# Designing a nanobody against a Blumeria CmcJ-like methyltransferase

The target is a CmcJ-like methyltransferase from Blumeria.

Target sequence: MAAALTSTFYFMKKDPLHLVEKPYELNYEPQVGQPRTNMTISPVKDLSVTDIRNSKSKYSFEKNGFEVVNIDSPLTHAEYDDETKVIEVYFSKVAEVLKKFLGAERVQVFDYMVCSREMLHVPDVRADTTPQQTRKLIERMNFNEAETLLKKRHQYINVWKPLRGPVEEWPLALCDPSSVEKSDYIARDYVEVDSYIETYHLYQRPSQKWYYLSNQTEQEAWVFLQSDSKPDSKMGVPHCSIPVRQNREHKGMLRESIEVRVLAFYDEEQT

Starting nanobody, numbered sequentially rather than by an antibody scheme: QVQLQESGGGLVQPGGSLRLSCAASGTNVSYTHFGWYRQAPGKERELVASIGFYARTRYAESVEGRFTISRDNVKNTLYLQMNSLKPEDTAMYYCRDNFTSSWGQGTQVTVSS

Predicted structure:
């Protein structure tokens, strides 16, 4: 019997308002009386999360949309505070590993985030892009090649790893997209002053299967799919950080991690 | 191909302010990671401020609280507001698309009495 824990997950609550107003969240200070969001996020307690520490070989990027990949850190822990080194060294390392791992023609890193222990653990269950948003990203990065690249198979992929292990609090949990009904992926806008990013939040359904890697080390990275242009491909892998016996009196004992976001392109054309 | 053009540099007295601009083409300032860098004579180029996806910003310790990085998605332009300028801020300032490693030509900032 595989090892598991139970935890609380935070899902979008169904609301009749969303029949007439698209879900959104503002990334700016709203005026008094203007809601920052029209979504309600509600906890779902006692959900089972399968630990794959002793069963990593049963899960693969091709089958499940996620995989644990070894990435030997090219930087010391302290060097991750140096943005120039992250961009020039870590991005190159990730691109090298992913290009070989995926068999991709080209891997393009386009974003990263370092989460320290004072930085918010992100409990909302989400996927970071929609197919439309991914096409917009490719176009808006203003590659002269945008028309050509959009005709090729492409993927939006996240790479997440701890900066220091083992991870004991707020591990990343991933959902197998094959266990999620497409109708439970709810498009929402993350709105800036004059632009927006479309992502998914999710409704909860008991059939959804959740996974994590216990005691994840700084050499162990999650590689997980957020979109794939191939017809009938997997939906984005839902993910969130989950509380593991949270104790507010131990503030400052949270994990540290880096997440990198990547576009991968393949030689094959998409129709 | 990414092209970046800085402007707004000049001569200013200590305690003064300047706003640098970086007009971008071939890339979109909202969808990648940009930085302002500076290079004083005889020194290595150093990161001053950066702004990434979701408008997350970072600052060098020497400028935090005095400089503000921002962007205008409509004009496709990156900005650096520099307040309370000091002689040690004297340098050539460059914008960079960190994702493609593309650099602008630079704009000179000189802080002297």
């Amino acid at each position: 019997m595989a090892a598991a824990l139970t935890s609380t997950f935070y899902f979008m609550k169904k609301d009749p308002l969303h029949l007439v107003e698209k879900p959104y969240e503002l990334n700016y200070e709203p005026q008094v009386g203007q809601p920052r969001t029209n979504m309600t996020i509600s906890p779902v307690k006692d959900l089972s999360v399968t630990d794959i520490r002793n069963s990593k070989s049963k899960y693969s990027f091709e089958k499940n949309g996620f995989e644990v990949v070894n990435i030997d850190s090219p930087l010391t822990h302290a060097e991750y505070d140096d943005e120039t080194k992250v961009i020039e060294v870590y991005f190159s390392k990730v691109a090298e590993v992913l290009k070989k791992f995926l068999g991709a023609e080209r891997v393009q890193v386009f974003d990263y985030m370092v989460c320290s222990r004072e930085m918010l653990h992100v409990p909302d269950v989400r996927a970071d892009t929609t197919p439309q948003q991914t096409r917009k990203l490719i176009e808006r990065m203003n590659f002269n090649e945008a028309e050509t690249l959009l005709k090729k198979r492409h993927q939006y992929i996240n790479v997440w790893k701890p900066l220091r292990g083992p991870v004991e609090e707020w591990p990343l949990a991933l959902c197998d997209p094959s266990s999620v009904e497409k109708s439970d992926y709810i498009a929402r806008d993350y709105v800036e002053v004059d632009s927006y990013i479309e992502t998914y939040h999710l409704y909860q359904r008991p059939s959804q299967k959740w996974y994590y890697l216990s005691n994840q080390t700084e050499q162990e990275a999650w590689v997980f799919l957020q979109s794939d242009s191939k017809p009938d491909s997997k939906m984005g892998v839902p993910h969130c950080s989950i509380p593991v016996r949270q104790n507010r009196e131990h503030k400052g004992m949270l994990r540290e991690s880096i997440e990198v976001r990547v576009l991968a392109f393949y030689d094959e054309e998409q129709t | 191909q990414v092209q970046l053009q800085e402007s707004g540099g000049g001569l200013v007295q200590p305690g003064g302010s300047l706003r640098l601009s970086c007009a971008a083409s071939g890339t979109n300032v909202s969808y990648t990671h940009f930085g302002w860098y500076r290079q004083a004579p005889g020194k290595e180029r150093e990161l001053v401020a950066s702004i990434g996806f979701y408008a997350r910003t970072r600052y060098a310790e020497s400028v935090e609280g005095r400089f503000t990085i921002s962007r205008d998605n409509v004009k496709n332009t990156l900005y650096l507001q520099m307040n309370s300028l000091k002689p040690e801020d004297t340098a050539m300032y460059y914008c960079r698309d960190n994702f493609t490693s593309s650099w602008g030509q630079g704009t000179q900032v000189t802080v002297s009495s």

All structures and effects described here are computed predictions, and none has been checked by experiment.

## 1. R56→N

Q: With the starting nanobody as the template, what does R56→N in CDR2 do?

A: The mutant is predicted to bind worse. Binder R56 forms a salt bridge with target D111, hydrogen-bonds to the backbone of target Y112 and rests against target M113. The mutant cannot be placed reliably, but short, neutral asparagine probably cannot replace that reach and charge. R56 stays.

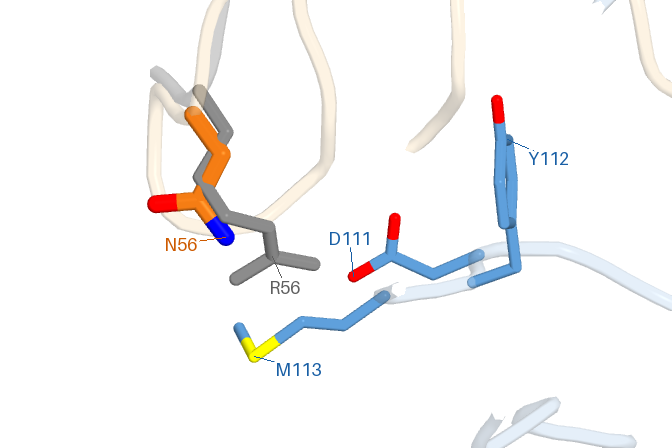
R56→N near target D111, Y112 and M113, with the old side chain gray, the new one orange and target residues blue. Here and below, any dashes link polar atoms that lie close in one sampled model; the description keeps to bonds found in a majority of the models.

## 2. A55→L and R96→H

Q: How does the binder fare with A55→L in CDR2 and R96→H in CDR3?

A: It is predicted to bind far worse, so both edits are dropped. Binder A55 only grazes target E192, while R96 pairs with target E88. The new binding geometry is uncertain. Losing the salt bridge is a plausible cause, though leucine's bulk could also contribute.

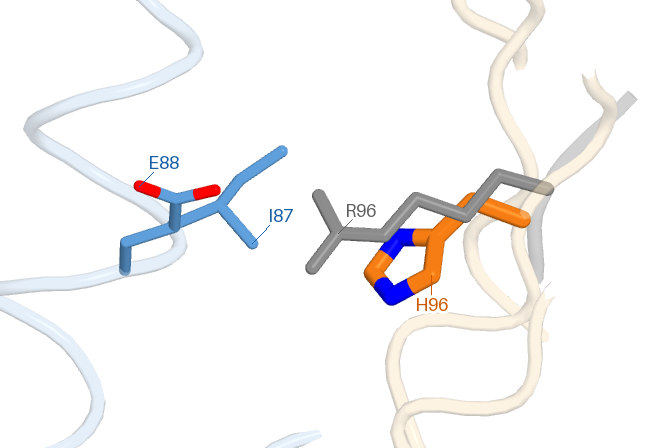
R96→H beside target I87 and E88.

## 3. F99→N

Q: What follows from F99→N in CDR3?

A: Predicted binding is worse, and the template stands. Binder F99 lies against target Q108, V109, F110 and M141. No dependable arrangement emerges for the mutant, but a small polar amide seems a poor match for this largely hydrophobic patch.

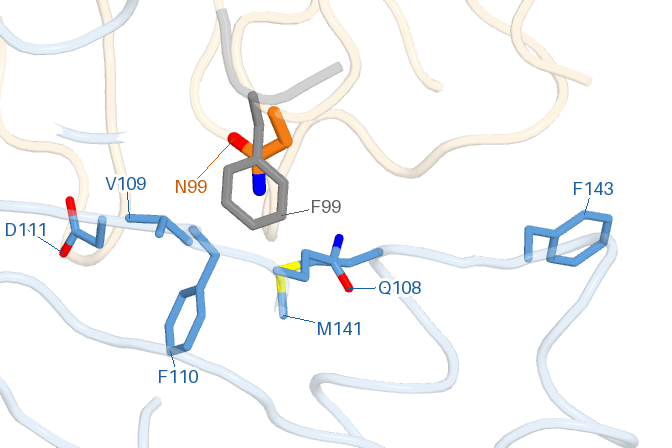
F99→N with target Q108, V109, F110 and M141.

## 4. N28→D and R58→K

Q: What happens when N28→D in CDR1 joins R58→K in CDR2?

A: This mutant is predicted to bind far better and becomes the template. Binder N28 simply touches target R140. D28 adds a salt bridge and a backbone-to-backbone hydrogen bond with that arginine, and also meets target F143.

Binder K58 keeps the hydrogen bond to the backbone of target D81 but gives up R58's contacts with target E83 and Y112. Elsewhere, binder N73 gains a hydrogen bond to the backbone of target D194. The new charge pair is an appealing explanation, but neither edit is tested alone.

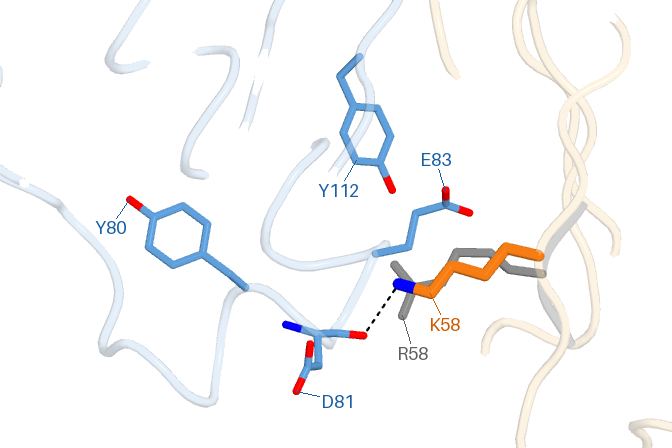
R58→K near target D81, E83 and Y112.

## 5. S30→H and R56→H

Q: What is the effect of two histidines, from S30→H in CDR1 and R56→H in CDR2?

A: Far worse binding is predicted, and neither is kept. Binder S30 only brushes target S195, whereas H30 hydrogen-bonds to target D194. Binder H56 still touches target M113 but loses the salt bridge to D111 and the bond to the Y112 backbone. Together with R56→N, this suggests that arginine's length and charge matter here.

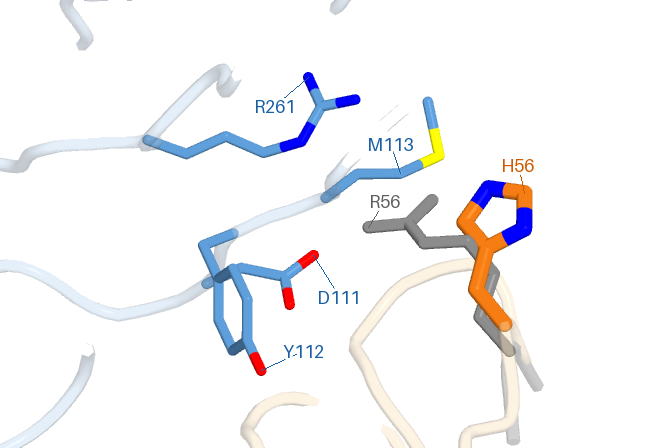
R56→H among target D111, Y112, M113 and R261.

## 6. Y31→K

Q: How does the template respond to Y31→K in CDR1?

A: The mutant is predicted to bind far worse. Binder Y31 hydrogen-bonds to target K136 and nestles against K136, L137 and R140 on a target helix. Lysine's contacts cannot be assigned with confidence, but it removes the ring and would probably bring a positive charge near two others. Y31 stays.

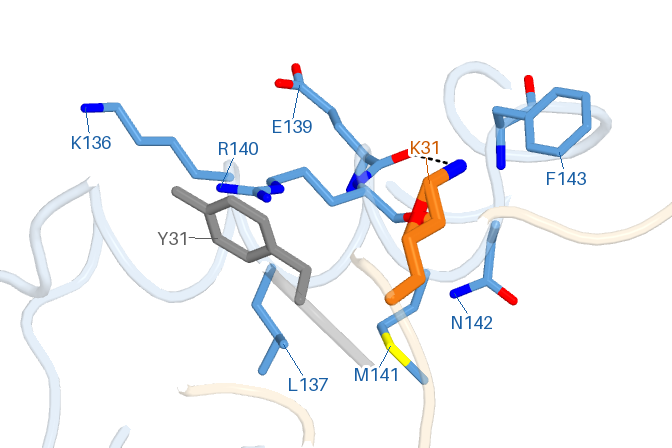
Y31→K beside target K136, L137 and R140.

## 7. H33→I

Q: What does H33→I in CDR1 bring?

A: With isoleucine, the binder is predicted to bind better. Binder H33 contacts only target Y112, while I33 also reaches target I87 and F91, so it probably fills this nonpolar patch more fully. Binder N73 gains a hydrogen bond to target D194, although D28 loses its backbone bond with target R140 and F99 parts from target V109. I33 enters the template.

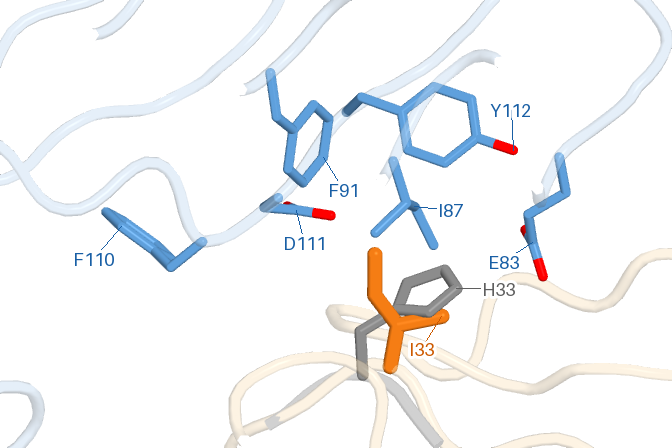
H33→I with target I87, F91 and Y112.

## 8. I33→L

Q: What about swapping that residue for its isomer, with I33→L?

A: The leucine version is predicted to bind worse, so I33 remains. Binder L33 retains target I87 and Y112 but misses F91. Since the two side chains are similarly hydrophobic, the difference probably lies in where they branch.

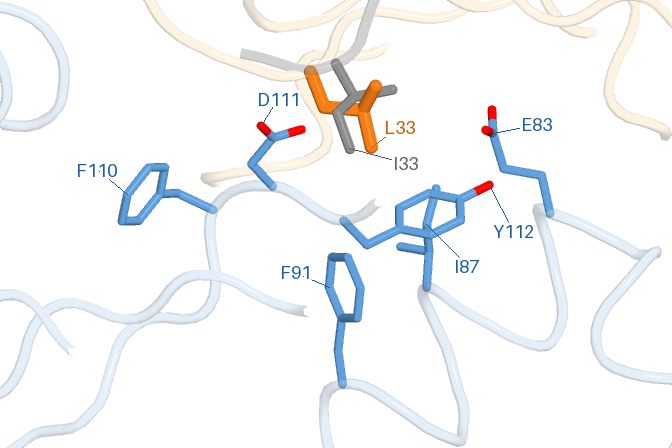
I33→L near target I87, F91 and Y112.

## 9. F99→L

Q: Back in CDR3, how does F99→L turn out?

A: It is predicted to bind far better and is carried forward. In the template, binder F99 touches target Q108, F110 and M141. L99 keeps F110 and trades the others for target F91. Given the setback with asparagine, smaller size alone is an unlikely explanation, and a nonpolar side chain of suitable shape seems to be what counts.

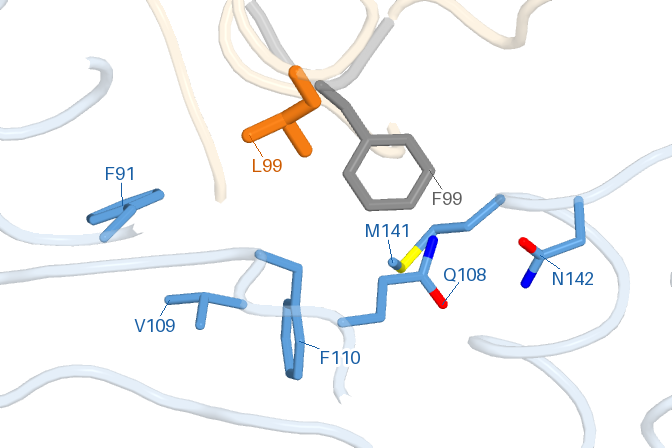
F99→L among target F91, Q108, F110 and M141.

## 10. F34→M, Y54→A, A55→S and N98→M

Q: What comes of combining F34→M in CDR1, Y54→A and A55→S in CDR2, and N98→M in CDR3?

A: Better binding is predicted, and all four join the template. Binder position 34 has no consistent target contact before or after. Binder A54 keeps a backbone hydrogen bond to target N27 and contact with Y190, but sheds tyrosine's contacts with target I197 and R261. Binder S55 hydrogen-bonds to target E192, as A55 does through its backbone. Binder M98 keeps target I87 and adds E83.

Meanwhile, binder Y31 loses contact with target M141, and R56 loses its bond to the target Y112 backbone. With such mixed changes, no single edit can take the credit.

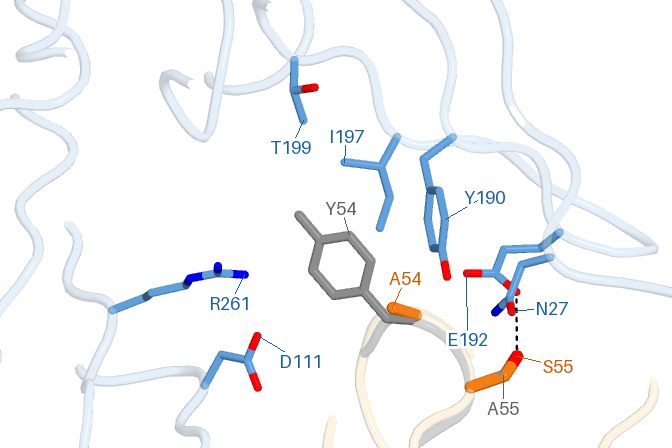
Y54→A and A55→S near target N27, Y190, E192, I197 and R261.

## 11. K58→M

Q: What happens when K58→M removes a charge from CDR2?

A: The mutant is predicted to bind about as well as the template, which keeps K58. By now, that lysine only skims target D81, E83 and Y112. Binder M58 settles against E83, while binder F53 loses touch with target L137. These small changes may offset each other.

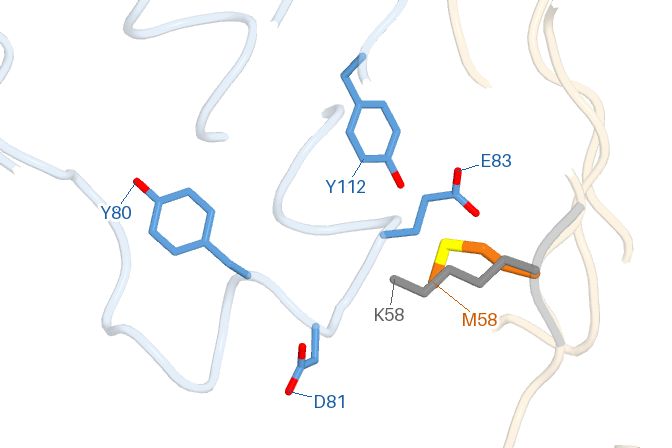
K58→M beside target D81, E83 and Y112.

## 12. I33→D and L99→F

Q: How does I33→D in CDR1 fare alongside L99→F in CDR3?

A: The double mutant is predicted to bind far worse and is set aside. In the template, binder I33 meets target I87 and Y112, and L99 meets target F91 and F110. The mutant has no trustworthy placement. Burying aspartate in a nonpolar patch is probably costly, and restoring F99 undoes an earlier gain, so both may contribute.

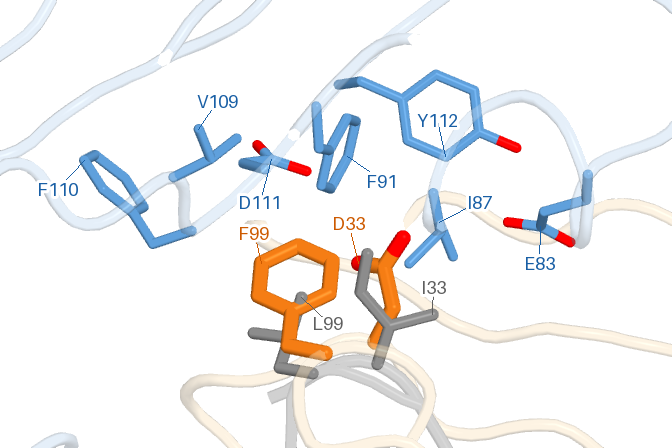
I33→D and L99→F with target I87, F91, F110 and Y112.

## 13. G26→L, Y31→Q, I33→V and S50→R

Q: What results from G26→L, Y31→Q and I33→V in CDR1, plus S50→R in CDR2?

A: The prediction is far worse binding, leaving the template unchanged. Binder G26 scarcely reaches target F143, but Y31 lies along the target helix at K136, I33 contacts target I87 and Y112, and S50 hydrogen-bonds to target E83. How the mutant sits is unclear. Lost packing at 31 and 33, or crowding from the larger residues, could be responsible.

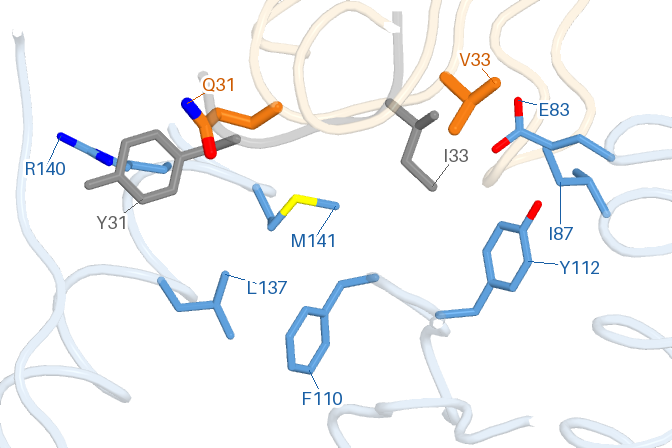
Y31→Q and I33→V near target I87, Y112, L137 and R140.

## 14. G26→Y, D28→N, Y31→N and K58→H

Q: Where do G26→Y, D28→N and Y31→N in CDR1 lead when joined by K58→H in CDR2?

A: They give a mutant predicted to bind far worse, and none is kept. Binder G26 and K58 make only glancing contacts, whereas D28 forms the salt bridge with target R140, and Y31 engages target K136, L137 and R140. The modelled complex is too uncertain to show new contacts, but losing both the charge and the ring beside this helix is a plausible cause.

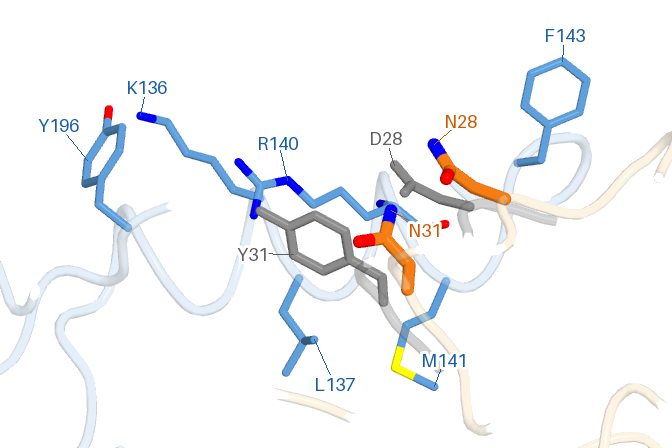
Y31→N and D28→N beside target K136, L137, R140 and F143.

## The final design and what the target favors

The best design is mutant 10, which is predicted to bind far better than the starting nanobody. It carries N28→D, H33→I, F34→M, Y54→A, A55→S, R58→K, N98→M and F99→L.

Final sequence: QVQLQESGGGLVQPGGSLRLSCAASGTDVSYTIMGWYRQAPGKERELVASIGFASRTKYAESVEGRFTISRDNVKNTLYLQMNSLKPEDTAMYYCRDMLTSSWGQGTQVTVSS

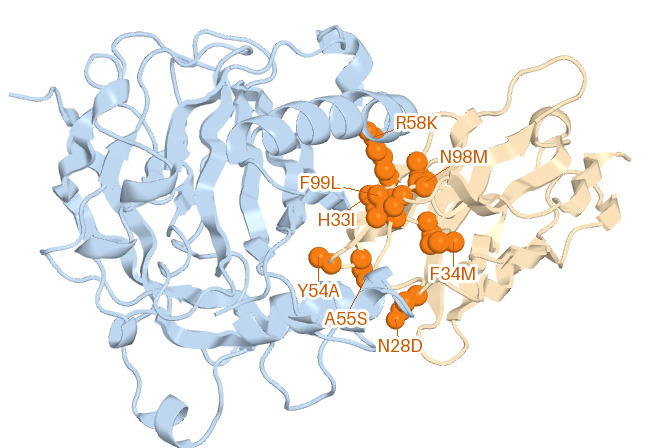
The final complex, with the target pale blue, the binder pale orange and side chains that differ from the start as orange spheres.

The predictions favor branched, nonpolar side chains against the target patch formed by I87, F91, F110 and Y112. Single edits support isoleucine at binder position 33 and leucine at 99. They also support keeping binder Y31 against target K136, L137 and R140, and binder R56 opposite target D111.

Two more charge pairs, binder D28 with target R140 and binder R96 with target E88, appear favorable, though the evidence comes from combined edits. Binder F53 and M98 add packing, and binder Y37, S50 and S55 hydrogen-bond to target T84, E83 and E192 respectively, but their separate worth is untested. Binder position 58 accepts lysine or methionine, and 54 can do without a ring in the final combination.

In the binder, the predictions argue against polar residues at 33 or 99, shorter replacements for R56, and giving up the ring at 31. They also favor attention to shape, since even leucine in place of I33 is predicted to bind worse.